A nanobody against the arsenate reductase ArsC

An arginine, carrying its positive charge on a helix among loops, marked the site on bacterial arsenate reductase ArsC where a nanobody was modelled. All structures and binding changes described here were computed, and none was measured.

The target sequence was: MPSLSDLFKNDTNIPKPIDSKHEKGSLEESIPSSGKKRVLFICTGNSVRSQMAEALLKSLGAEHFEAYSAGITPAGVHRLTKQVMGEIGISMEGHQSQHVNEYADMDFDYVIPLCEVAALSCPDFPGSPHRINWYIDDPIRVFGDDERKLMAFRITRNILKNKIHTFIQENS

The starting nanobody was: QVQLQESGGGLVQPGGSLRLSCAASGSTFSELDFGWYRQPPGKQREWVATINFFGVTKYADSVKGRFAISRDNAKNTVYLQMNDLKPEDTAVYYCNAADDRKVSWGQGTQVTVSS

Residues are numbered sequentially along each chain, without an antibody numbering scheme. Every replacement was in the binder, and each mutant was made from and compared with the best design up to that point, called the parent sequence.

1. The mutant with Val56 to Leu and Val103 to Trp was, by the model's reckoning, a weaker binder than the parent sequence. Leu56 in CDR2 kept the contact with the target's Ala75. In CDR3, Val103 had only grazed the target's Val117, whereas tryptophan lay against Ile72, Val117 and Ser121. The binder shifted, so the added bulk may have been awkward to accommodate.

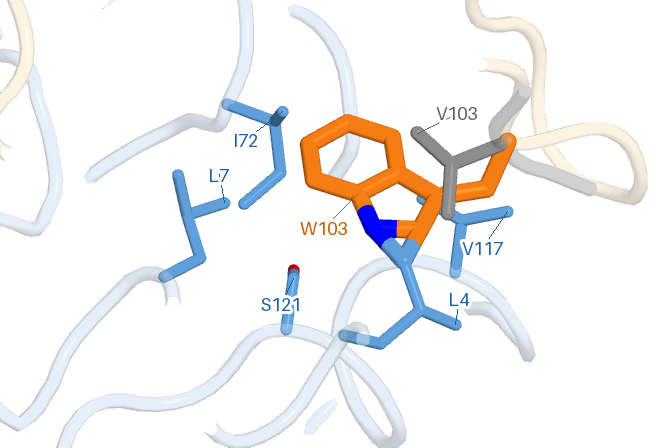
Val103 to Trp is shown with target Ile72, Val117 and Ser121, the old side chain gray, the new one orange and target residues blue. Here and below, any dashes link polar atoms that lie close in one sampled model; the text follows the consensus of the predictions, so the two can differ.

2. With Asp100 to Met and Arg101 to Tyr in CDR3, predicted binding was far weaker than for the parent sequence. Asp100 had formed a salt bridge with the target's Arg49, hydrogen-bonded to Thr44, rested on Cys115 and made backbone hydrogen bonds with Glu116 and Val117. Methionine gave up all of this for a contact with Arg141, and the binder's Phe53 lost the target's Ile140. Position 101 stayed peripheral, so the missing aspartate was the likelier cause.

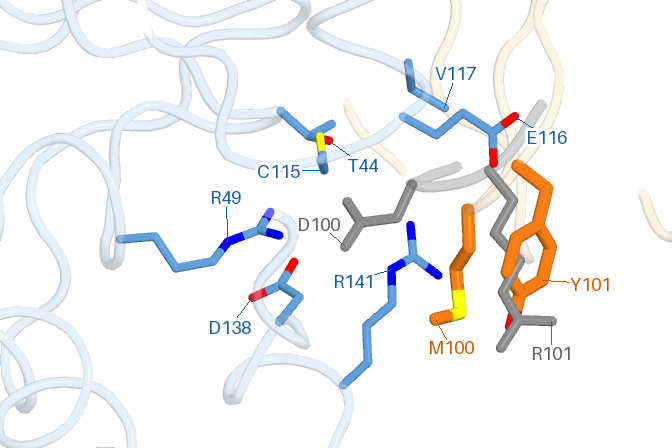
Asp100 to Met and Arg101 to Tyr are shown with target Thr44, Arg49, Glu116 and Arg141.

3. Against the parent sequence, Asp33 to Tyr with Val56 to Ser likely lost on modelled binding. Asp33 in CDR1 had hydrogen-bonded to the target's Thr73 and paired with Arg141. Tyrosine made neither bond, instead covering Thr44, Gly45, Thr73 and Ala75, while Ser56 nearly let go of Ala75. New hydrogen bonds from the binder's Tyr37 and Thr50 to the target backbone apparently did not compensate.

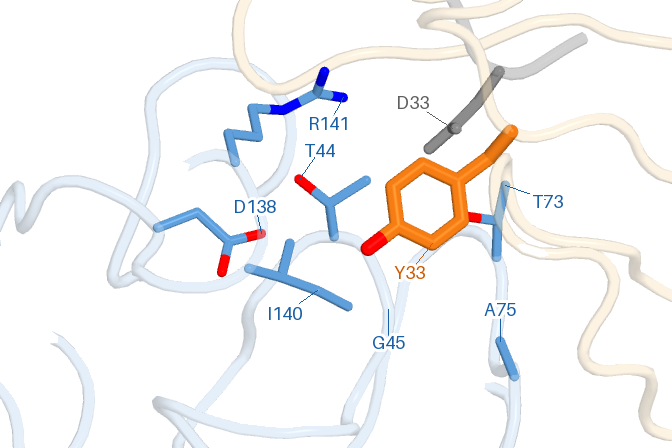
Asp33 to Tyr is shown with target Thr44, Gly45, Thr73, Ala75 and Arg141.

4. The binder bearing Lys58 to Asn, Arg101 to His and Val103 to Ile performed like the parent sequence in the prediction. Asn58 in CDR2 still met the target's Pro74, and Ile103 remained marginal. His101 gained a hydrogen bond to the target's Glu116, while the binder's Asp33 lost its salt bridge. Gain and loss may have cancelled, and the replacements were not kept.

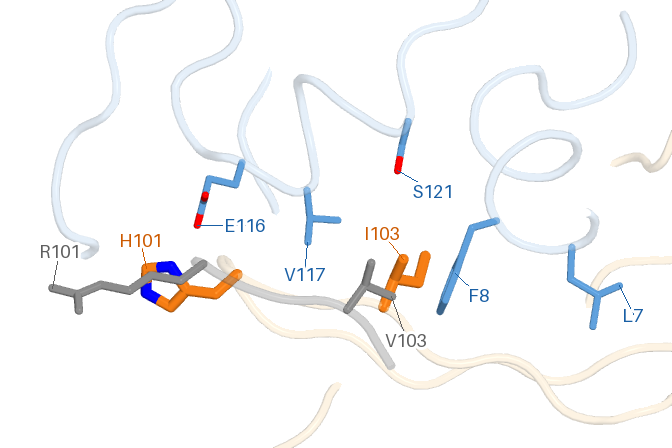
Val103 to Ile and Arg101 to His are shown with target Glu116, Val117 and Ser121.

5. The binder with Asp33 to Ser and Phe53 to Trp was predicted to fall far short of the parent sequence. Serine still touched the target's Thr73 but lacked the hydrogen bond and the salt bridge. In CDR2, Phe53 had lain against the target's Ile140 and Arg141, and tryptophan retained only Ile140. Both positions thus lost Arg141, and the blame could not be divided.

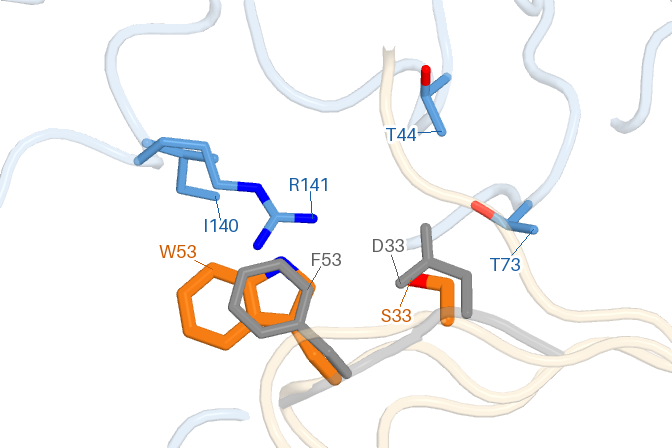
Asp33 to Ser and Phe53 to Trp are shown with target Thr73, Ile140 and Arg141.

6. The mutant with Phe53 to Leu and Lys102 to Ser was computed to be a stronger binder than the parent sequence. Leu53 left the target's Ile140 and only brushed Arg141, and position 102 in CDR3 stayed at the edge of Val117. As the binder shifted, its framework Trp47 reached the target's Asn101 and its Asp33 lost the salt bridge. These contacts did not explain the gain. Both replacements were carried forward.

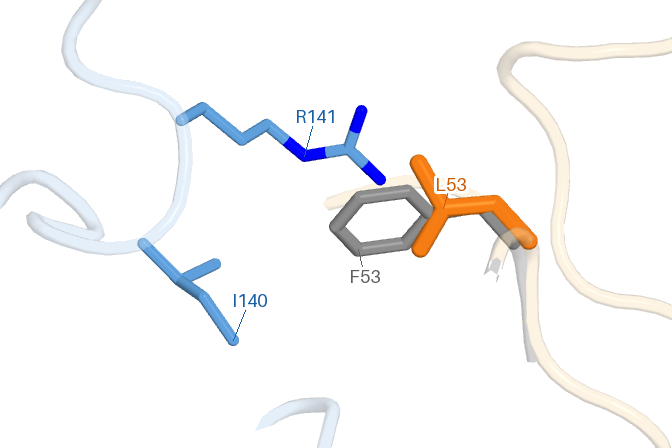
Phe53 to Leu is shown with target Ile140 and Arg141.

7. With Val103 to Met in place, predicted binding was about the same as for the parent sequence. Valine by now rested on the target's Val117, and methionine kept that contact while extending to Ser121. The extra reach along this helix seemed to add little, and valine stayed.

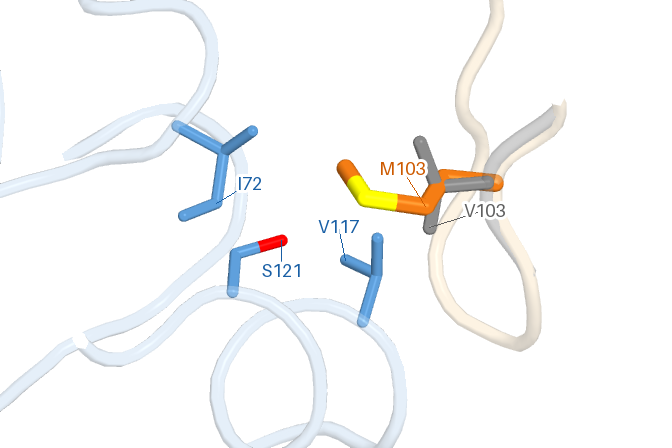
Val103 to Met is shown with target Ile72, Val117 and Ser121.

8. Against the parent sequence, Phe54 to Leu in CDR2 likely lost on computed binding. The phenyl ring had packed against the target's Ile140, which leucine scarcely reached. The binder's Trp47 left the target's Asn101 and, along with Thr50, settled on Pro74. A broad aromatic face probably suited the hydrophobic Ile140 better than a smaller, branched side chain.

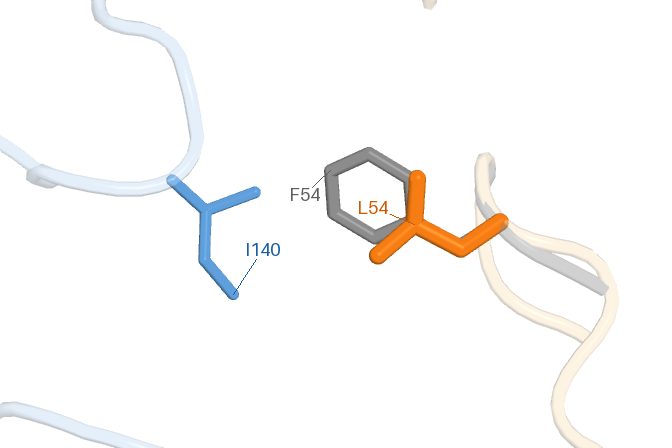
Phe54 to Leu is shown with target Ile140, the old binder laid onto the new pose.

9. The binder bearing Thr50 to Lys and Asp100 to Asn underperformed the parent sequence by a wide predicted margin. No reliable binding geometry emerged, so the new contacts were unknown. Lysine put a long, charged chain where Thr50 in CDR2 had met the target's Thr73, and asparagine removed the charge that had paired with Arg49. Either could have been responsible.

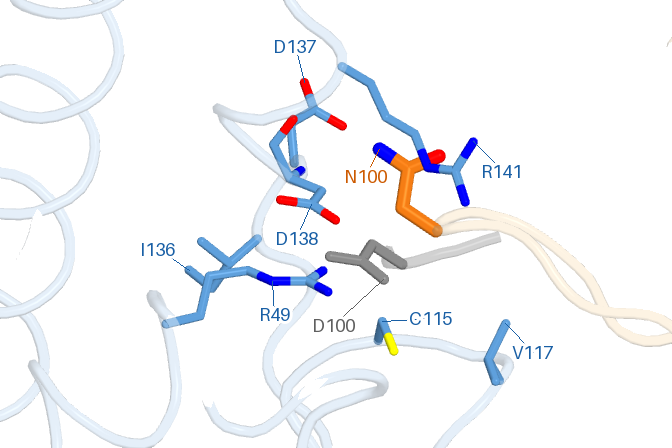
Asp100 to Asn is shown with target Arg49, Cys115, Val117 and Asp138.

10. The binder with Val103 to Ile matched the parent sequence in the model. Isoleucine lay on the target's Val117 just as valine had. The position appeared indifferent among medium-sized hydrophobic side chains, and valine was again retained.

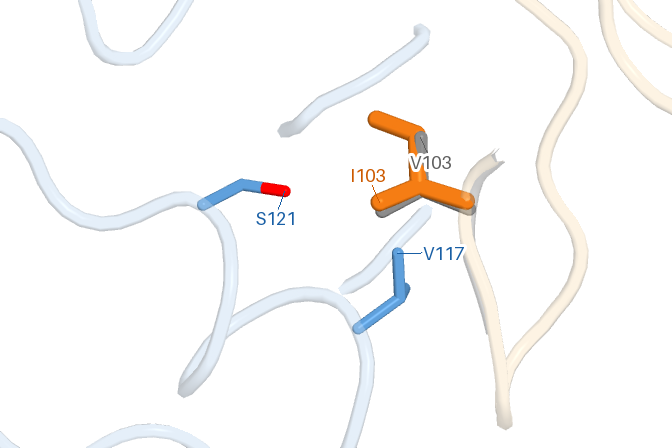
Val103 to Ile is shown with target Val117 and Ser121.

11. The mutant with Asp33 to Asn and Phe54 to Leu was, by the model's reckoning, a weaker binder than the parent sequence. Asparagine preserved the hydrogen bond to the target's Thr73, and this time Leu54 did rest on Ile140. The binder's Trp47 again traded Asn101 for Pro74 on the target. Since Leu54 alone had been unfavorable, the loss could not be pinned on Asn33.

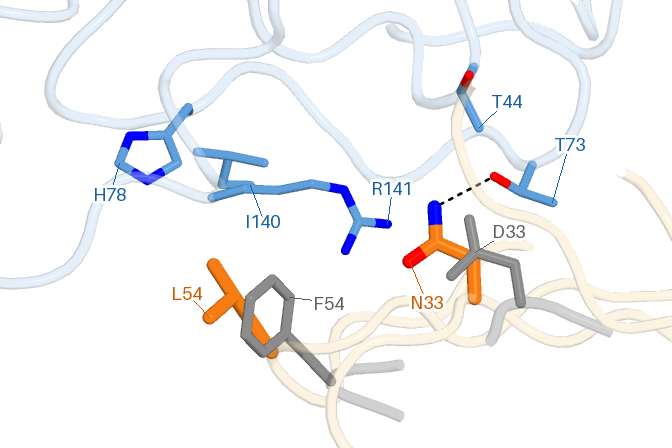
Asp33 to Asn and Phe54 to Leu are shown with target Thr73, Ile140 and Arg141.

12. With Asp33 to Leu in place, predicted binding was far weaker than for the parent sequence. The model could not place this binder with confidence. Leucine resembles aspartate in size but cannot reproduce its side-chain hydrogen bond to the target's Thr73. This suggested a need for polarity here even when the salt bridge was absent.

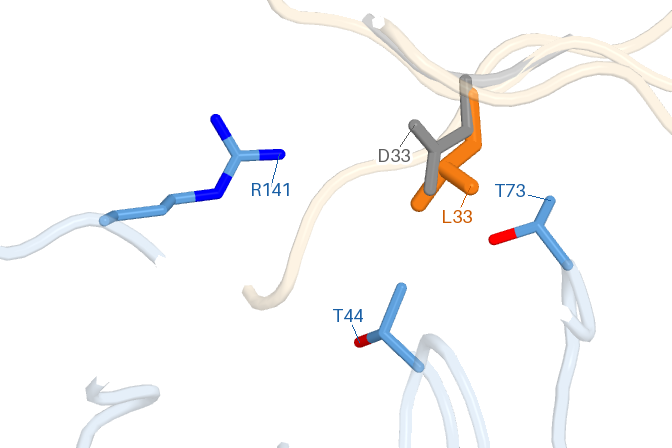
Asp33 to Leu is shown with target Thr44, Thr73 and Arg141, the mutant laid onto the earlier design's pose.

13. Against the parent sequence, Leu53 to Pro with Asp100 to Glu likely lost on modelled binding. Proline gave up the faint contact with the target's Arg141. Glutamate kept all the aspartate's interactions, including the Arg49 salt bridge, and also touched Arg141. The contacts offered little explanation, although proline may have constrained CDR2 or the longer acid may have fitted less comfortably.

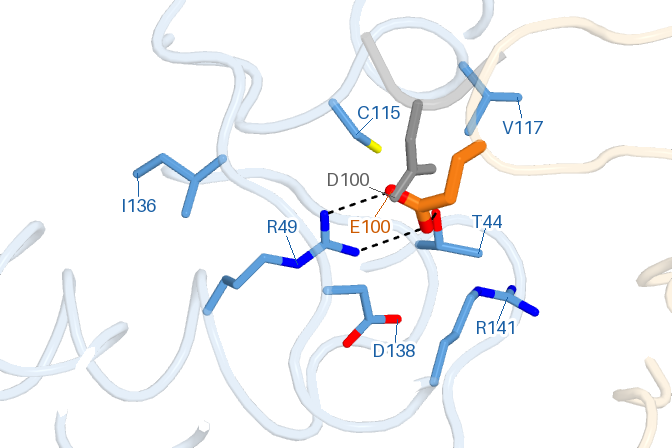
Asp100 to Glu is shown with target Thr44, Arg49, Cys115 and Arg141.

14. The binder bearing Ala98 to Val in CDR3 was predicted to outperform the parent sequence. Alanine had hardly reached the target's Val117, whereas valine packed against Ile72, Thr73 and Val117. Its two added methyl groups probably filled a largely hydrophobic gap between loop and helix. This mutant became the parent sequence.

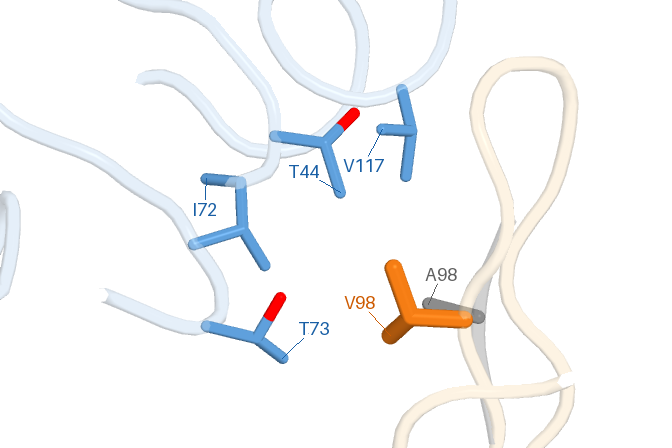
Ala98 to Val is shown with target Ile72, Thr73 and Val117, the old binder laid onto the new pose.

15. The binder with Asn96 to Leu fell far below the parent sequence in predicted binding. Neither side chain, at the base of CDR3, made a persistent contact with the target, so the interface did not explain the loss. Asparagine may have helped support the loop's shape.

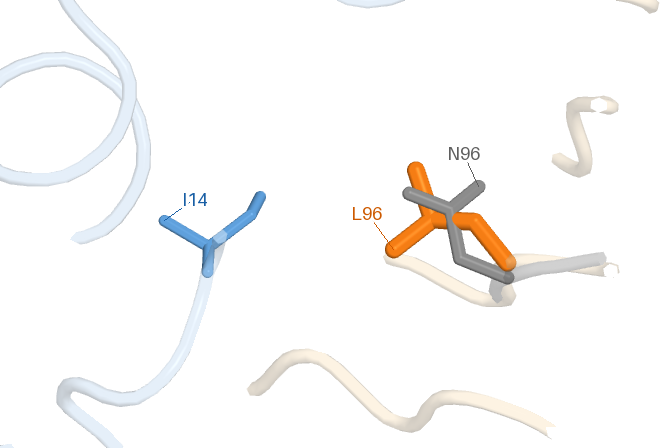
Asn96 to Leu is shown with target Ile14, the old binder laid onto the new pose.

16. The Asp100 to Ser mutant was computed to be a weaker binder than the parent sequence. Serine merely grazed the target's Val117, and the salt bridge and hydrogen bonds at this position disappeared. The binder's Glu31 also lost its backbone hydrogen bond to the target's Arg141, and Val98 lost Ile72. The aspartate therefore appeared to anchor CDR3, despite lying near the target's like-charged Asp138.

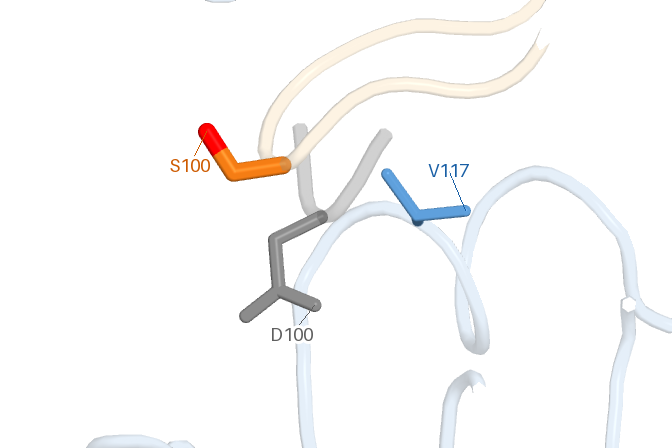
Asp100 to Ser is shown with target Val117, the old binder laid onto the new pose.

17. With Leu53 to Phe, Phe54 to Tyr and Lys58 to Ala in place, predicted binding was stronger than for the parent sequence. The restored Phe53 again covered the target's Ile140 and Arg141, and Tyr54 kept a ring on Ile140. Ala58 gave up a hydrogen bond to the backbone of the target's Ser97 and most of the contact with Pro74. The paired rings may have outweighed that loss, but no replacement was tested alone. All three were carried forward.

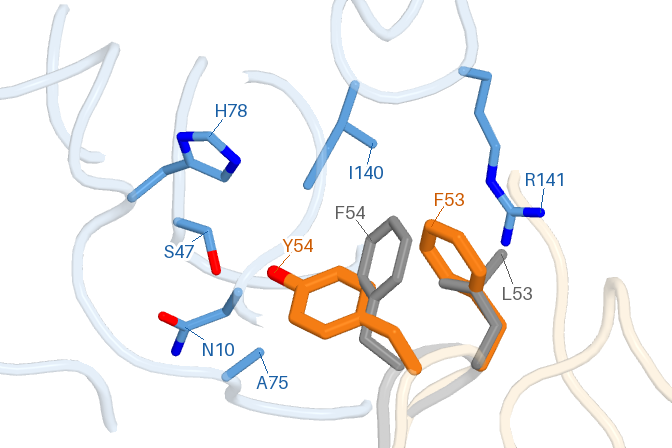
Phe54 to Tyr and Leu53 to Phe are shown with target Ile140 and Arg141, the old binder laid onto the new pose.

18. Against the parent sequence, Gly55 to Pro with Asp100 to Ser likely lost on computed binding. Position 55 in CDR2 had no lasting target contact before or after. Serine again forfeited the network around the target's Arg49, and the binder's Val98 again left Ile72. Ser100 alone had already been unfavorable, so the proline's part remained unclear.

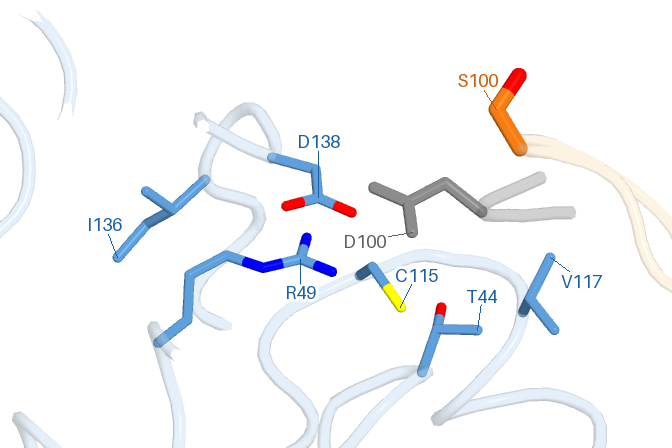
Asp100 to Ser is shown with target Thr44, Arg49, Cys115 and Val117.

Mutant 17 was the best design overall, with a confidently modelled interface and far better predicted binding than the start. It differed from the starting nanobody by Phe54 to Tyr, Lys58 to Ala, Ala98 to Val and Lys102 to Ser.

Its sequence was: QVQLQESGGGLVQPGGSLRLSCAASGSTFSELDFGWYRQPPGKQREWVATINFYGVTAYADSVKGRFAISRDNAKNTVYLQMNDLKPEDTAVYYCNAVDDRSVSWGQGTQVTVSS

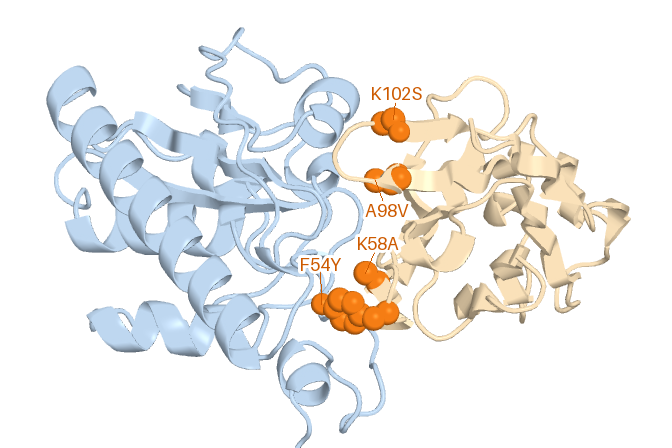
The final complex is shown with the target pale blue, the binder pale orange and the side chains that differ from the start as orange spheres.

The predictions favored two aspartates on the binder: Asp100 engaging the target's Arg49, Thr44 and the backbone of Glu116 and Val117, and Asp33 engaging Thr73 and, in the final design, Arg141. They also favored a compact hydrophobic side chain at position 98, against Ile72 and Val117, and an aromatic ring at 54, against Ile140. Position 53 took phenylalanine in the best design, although leucine had served, while 103 accepted valine, isoleucine or methionine. The changes to avoid were removing the charge at 100 and putting leucine at 33, 54 or 96. Contact with more target residues was not in itself enough to improve predicted binding.